User: How does a helical minibinder grip a site that mixes aromatic rings, prolines and polar loop backbone? The target is a Bacteroidota short-chain dehydrogenase.

Target sequence: MSTSPKTAVVTGISSGIGLALAHKLLAEGYHVIGTTRTGTVEGPANENLQIVSLDVTSDASIELAVGRIAALAPGGVDLLVNNAGAAPDVFAVAPDRAAFAQTLDTNVTGTVFLTEPLLPHLNEGGQVIFISSNMGLPRNAAPNGPGYRLSKAAVNMYAAMLAKRLAERHIRVTPMHPGWVQTKLGGDQAPLTPEQAADGLYQGIVTNTESGQFWDATVGAVAAF

Starting binder: GDEEIDALHAQYRSDLKDDPDWRETFREFYHIALSKFGGILSKEQIIENVLIAVDEKMQEAEN

Co-folded model of the target and the binder:
């Protein structure tokens, strides 16, 4: 029986679901390399958690972070979770050009150009997760959040394309919706805490055998785009 | 009212439930979302969008 831990990279772990997922992976025995813009995270030290500074909108920051991740994971990366993102326009209806551009730069360009240089460091049989949203699916269109919604649709497309590129390496790629609401028994909806959302994401990580398909963690299943 | 909104904040962000600044931020975003989208989005969608906005604001803050 192997005692070597798997290594996960999780971007954007300063708070919220990224932090909760990092904690869940640590509890499941992973060595976790988390990213924050500052290179620090609040909370107790954990010998299995290492923090790397990353601003996905900066090519120089990406280059340094990739080098640091490679050094911290000499045995390779088994799981990459792209969680870092921005939503400055969630309450907007008419697009604001600056917020729209910022959102695309972070959620699309930043995600793509962080992921690409990390691909050589992924282990065969590994996984890439994109934290996405059902808000980016056209059937769930609503009038708000134009940059955010469009950015998540773009991430869904990139994940589907990347799944095809990585199939020969047996690396699965999944865009996942973590959700903030789940249905109770009897049809009532209840909120998810960040920890419950992270548990749902982890369930997808360990149980989903598909690649290139949208995963809805609120129902624990593949869903149509 | 605000008491219901504070209960939602404590439920969804138990990690921030005792922080008066984040409680007030949640209230503010909830009122903005209701003002702009009440009658358009469901209560659950409003909550979801408020949580996204809170997460965005936290990312802007330094650790």
């Amino acid at each position: 029986m192997s005692t070597s831990p798997k290594t996960a990279v999780v971007t954007g772990i300063s708070s919220g679901i990224g932090l909760a997922l990092a904690h869940k992976l640590l509890a499941e025995g992973y060595h976790v390399i988390g990213t924050t813009r500052t290179g620090t995270v609040e909370g107790p030290a954990n010998e299995n958690l290492q923090i790397v500074s990353l601003d996905v909108t900066s090519d120089a920051s990406i280059e340094l972070a990739v080098g640091r991740i490679a050094a911290l994971a000499p045995g390779g990366v088994d799981l990459l979770v792209n969680n870092a993102g921005a939503a400055p326009d969630v309450f907007a209806v008419a697009p604001d050009r600056a917020a729209f551009a910022q959102t695309l730069d972070t959620n699309v360009t930043g995600t793509v150009f962080l992921t690409e240089p990390l691909l050589p460091h992924l282990n065969e049989g590994g996984q890439v997760i994109f934290i996405s949203s059902n808000m980016g699916l056209p059937r769930n269109a609503a009038p708000n959040g134009p940059g955010y919604r469009l950015s998540k649709a773009a991430v869904n497309m990139y994940a589907a394309m990347l799944a095809k590129r990585l199939a020969e390496r047996h690396i699965r790629v999944t865009p996942m919706h973590p959700g903030w609401v789940q249905t109770k028994l009897g049809g009532d909806q209840a909120p998810l805490t960040p920890e419950q959302a992270a548990d749902g994401l982890y369930q997808g990580i360990v149980t989903n055998t598909e690649s290139g398909q949208f995963w809805d963690a609120t129902v624990g299943a593949v869903a149509a785009f | 009212g605000d008491e219901e909104i504070d209960a939602l904040h404590a439920q969804y962000r138990s990690d921030l439930k005792d922080d008066p600044d984040w409680r007030e931020t949640f209230r503010e975003f909830y009122h903005i979302a209701l003002s702009k989208f009440g009658g358009i989005l469901s209560k659950e969608q409003i909550i979801e969008n408020v949580l996204i906005a809170v997460d965005e604001k936290m990312q802007e803050a330094e650790n």

Advisor: It has to cover nonpolar surface while leaving polar groups with hydrogen-bond partners. All structures and binding effects here are computed, not observed. Each mutant is ranked against the incumbent, the best design so far.

User: Do E56W and E62W together cost us any binding?

Advisor: No, predicted binding improves, making this the incumbent. In binder helix 3, W56 keeps the glutamate's contacts with target A86, A87 and P88 but loses its hydrogen bond to the A87 backbone. Position 62, previously without a steady partner, now grazes target S14, S15, T38 and E42. Broader nonpolar coverage may help, but neither mutation can be credited alone.

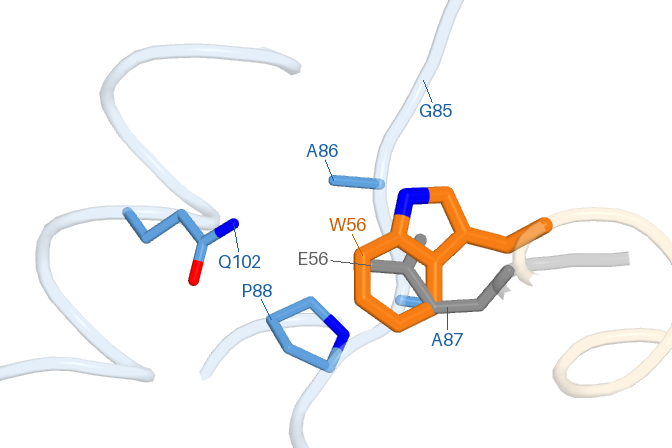
E56W beside target G85, A86, A87, P88 and Q102, with the old side chain gray, the new orange and the target blue. Each close-up shows one of several predicted models, with close polar atoms joined by dashes; the discussion ignores those that don't recur across predictions.

User: What would you expect from Q11L with K17L?

Advisor: Expect roughly unchanged binding, so the incumbent stays. In helix 1, Q11 rests against target A190, whereas leucine only brushes target P191. Binder loop position 17 has no lasting contact either way.

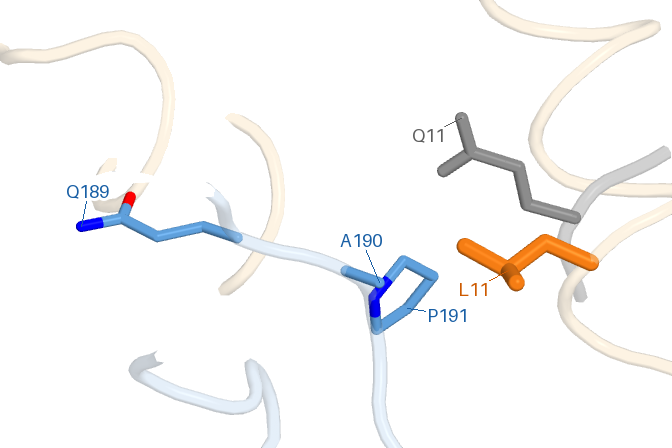
Q11L near target Q189, A190 and P191.

User: Would K36W raise or lower binding?

Advisor: Lower it sharply, the prediction says. K36, in helix 2, hydrogen-bonds to the backbone of target F91. A bulky indole may not fit there, though the mutant has no reliable bound structure to inspect.

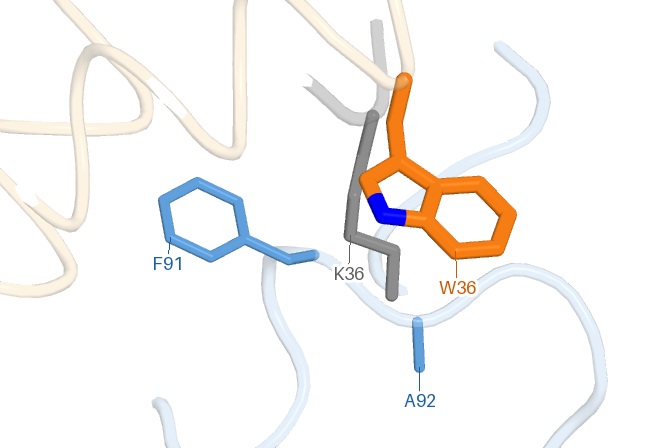
K36W near target F91 and A92.

User: What happens to affinity with K17R and I52N?

Advisor: Predicted affinity falls steeply, and the binder cannot be placed with confidence. I52, in helix 3, sits against target Y148 and W180, while binder K17 has no steady partner. A polar amide in that aromatic patch is the likelier culprit, but the pair leaves this unproven.

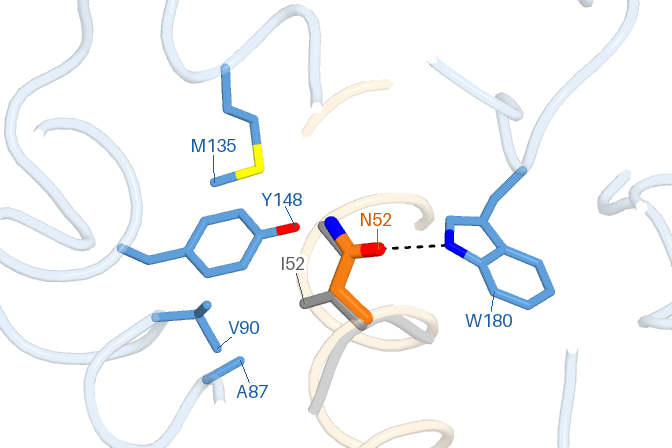
I52N among target V90, M135, Y148 and W180.

User: Is Q45F predicted to strengthen or weaken binding?

Advisor: Predicted to weaken it greatly. Q45, in helix 3, has no stable target contact and the mutant has no dependable placement, so contacts do not explain the loss.

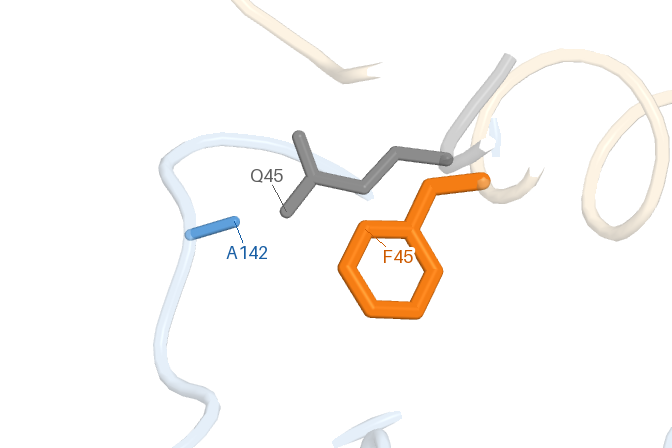
Q45F near target A142.

User: Do V50G and L51G cost us anything?

Advisor: Yes, much predicted binding is lost, and the bound arrangement becomes uncertain. Binder V50 meets target F91, and binder L51 meets target W180 and P191. Glycines remove both nonpolar side chains and may also loosen helix 3.

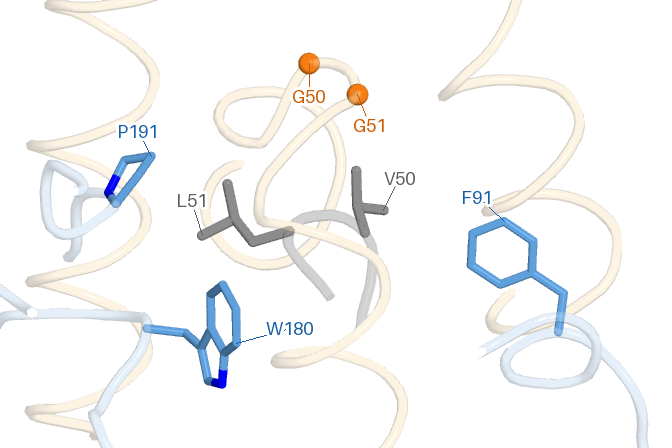
V50G and L51G, laid onto the earlier design's pose, near target F91, W180 and P191.

User: What would you expect if K36M were applied?

Advisor: Expect weaker binding. Methionine resembles lysine in shape, but its side chain cannot donate the hydrogen bond to target F91's backbone and only skims that residue. Together with K36W, this suggests the position suits a slender donor.

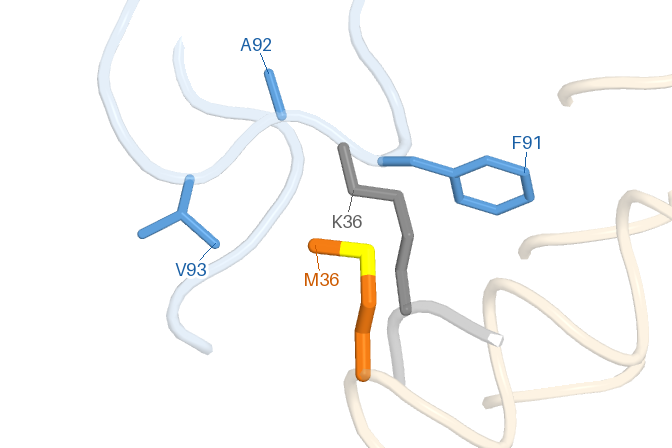
K36M beside target F91, A92 and V93.

User: Relative to the incumbent, would I52F raise or lower binding?

Advisor: It is expected to lower it severely. Isoleucine fits against target Y148 and W180, while phenylalanine yields no trustworthy complex. Both are nonpolar, so size and shape probably matter here.

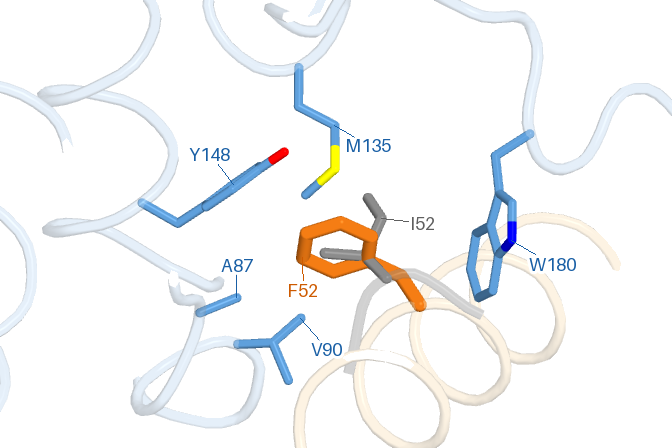
I52F among target V90, M135, Y148 and W180.

User: What happens to affinity when Y12A is introduced?

Advisor: Computed affinity rises, and this mutant becomes the incumbent. In helix 1, Y12 lies against target P191, L192 and P194; alanine keeps only P191. Binder E44 also gains a backbone hydrogen bond with target Q189, so the smaller residue may let the binder settle better.

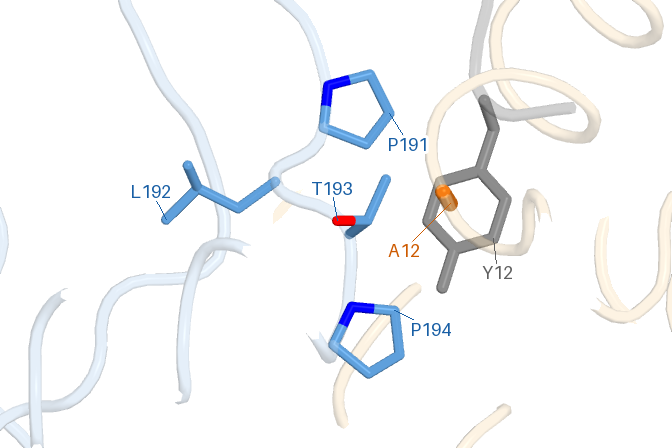
Y12A beside target P191, L192, T193 and P194.

User: Is the binder's S14P predicted to strengthen or weaken binding?

Advisor: Predicted to strengthen it, so it carries forward. In this binder loop, serine hardly reaches target T193, whereas proline rests against it and may stiffen the loop. Binder I52 also picks up target V90, and binder N63 hydrogen-bonds to the target's own S14.

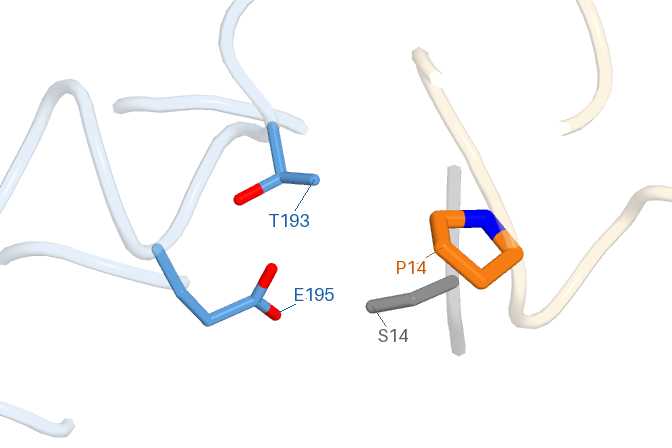
Binder S14P near target T193 and E195.

User: Does H9F with W62E cost any binding?

Advisor: No, modelled binding improves, and both join the incumbent. W62 has no steady contact by this stage, while the restored glutamate hydrogen-bonds to target S14 and S15. Position 9, in helix 1, engages the target steadily with neither residue. A carboxylate suits those serines, but a contribution from F9 cannot be excluded.

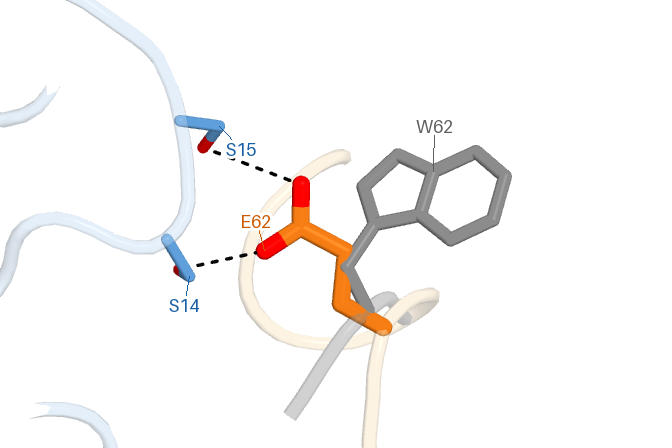
W62E beside target S14 and S15.

User: What would you expect from A12Y?

Advisor: Expect weaker binding. The returning tyrosine keeps target P191 and adds W180, but binder L8, I47 and I52 lose their contacts with target P191, V181 and W180, respectively. The ring seems to disturb its neighbors' packing, consistent with Y12A.

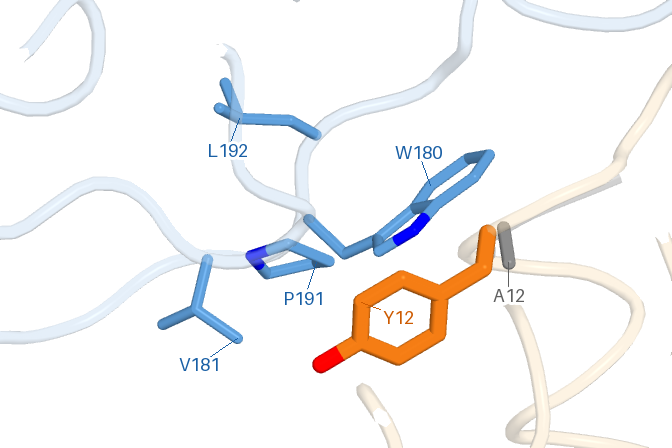
A12Y near target W180, V181, P191 and L192.

User: Would W56Y raise or lower binding?

Advisor: Neither; predicted binding is about level, and W56 stays. Tyrosine covers the same target A86, A87 and P88 and adds a hydrogen bond to target Q102, while binder E62 loses its bond to target S14. Either ring appears to serve this loop.

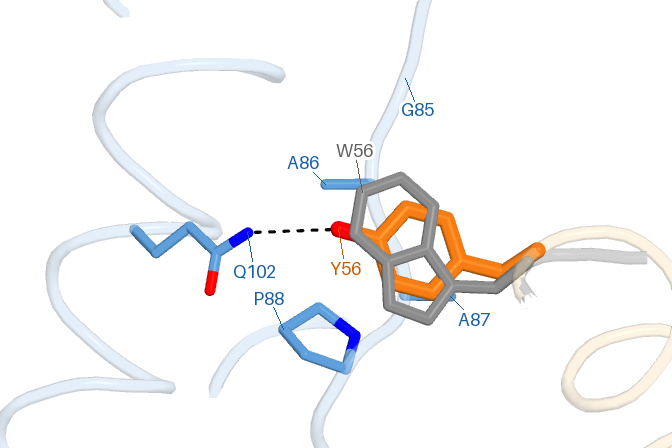
W56Y beside target A86, A87, P88 and Q102.

User: What happens to affinity with F29Y?

Advisor: Computed affinity holds steady, so the incumbent keeps F29. Both rings lean on target F91 from helix 2, and the added hydroxyl finds no hydrogen-bond partner on the target.

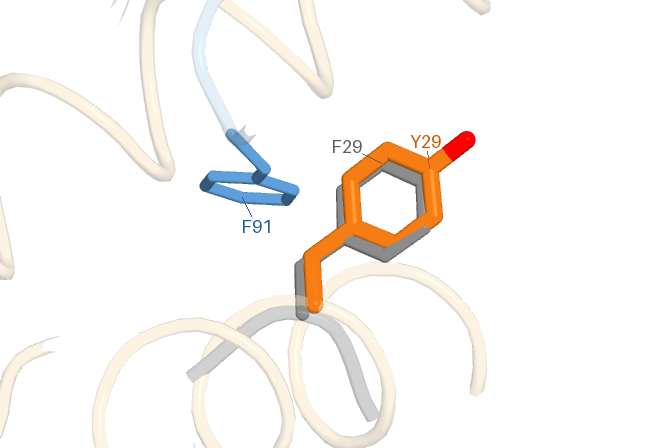
F29Y beside target F91.

User: Is L41D predicted to strengthen or weaken binding?

Advisor: Predicted to weaken it greatly. Both residues only graze target A142 and N144 from a binder loop, so direct contacts explain little, although binder N49 loses target M135. Perhaps leucine supports the binder's own packing in a way a charged residue cannot.

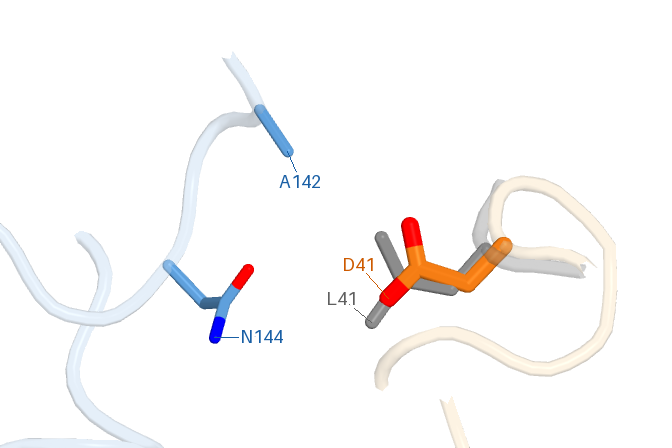
L41D near target A142 and N144.

User: Does E48F cost us anything?

Advisor: Yes, predicted binding drops. Glutamate and phenylalanine both lie against target W180 from helix 3, so the contacts leave the reason open. Offering one aromatic ring to another is not automatically a gain.

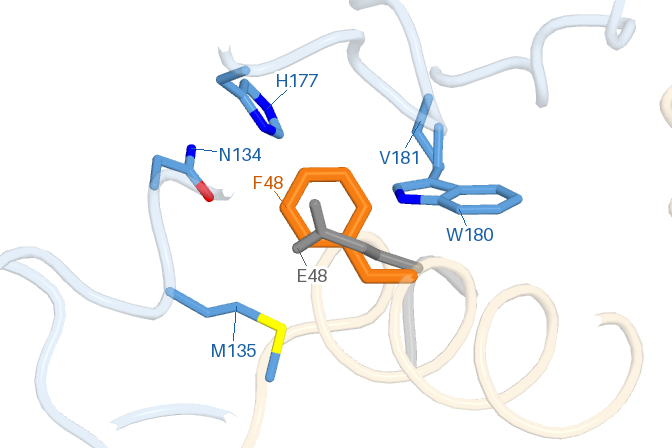
E48F near target N134, M135, H177, W180 and V181.

User: Which design ranks highest overall?

Advisor: The incumbent carrying H9F, Y12A, S14P and E56W, with position 62 back to glutamate. It is predicted to bind far better than the start, with a confidently modelled interface.

Its sequence: GDEEIDALFAQARPDLKDDPDWRETFREFYHIALSKFGGILSKEQIIENVLIAVDWKMQEAEN

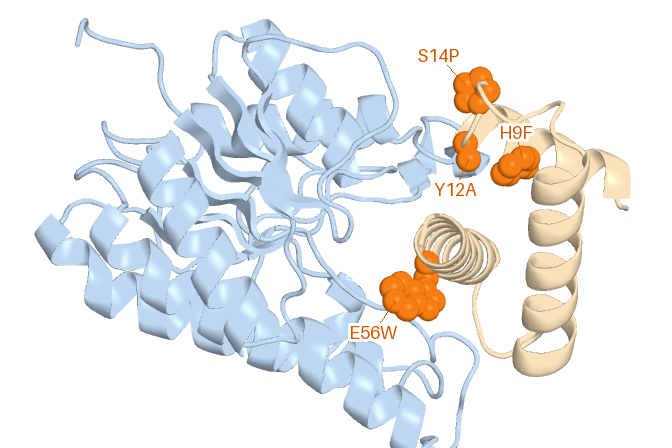
The whole final complex, with the target pale blue, the binder pale orange and side chains that differ from the start as orange spheres.

User: What does this target want from a binder?

Advisor: The predictions favor well-fitted packing around target F91 and W180. Binder F29, I32, A33, F37, V50 and A53 surround the first, while binder E48, L51, I52 and D55 meet the second. They also favor a small residue at binder position 12, proline at 14, and tryptophan or tyrosine at 56.

Among polar contacts, the preferred design has binder K36 donating to the backbone of target F91, binder E44 and N49 bonding to target T183 and N144, and binder E62 reaching target S14 and S15.

On the binder, the predictions argue against tyrosine at 12, methionine or tryptophan at 36, aspartate at 41, phenylalanine at 45, 48 or 52, paired glycines at 50 and 51, and probably a polar residue at 52.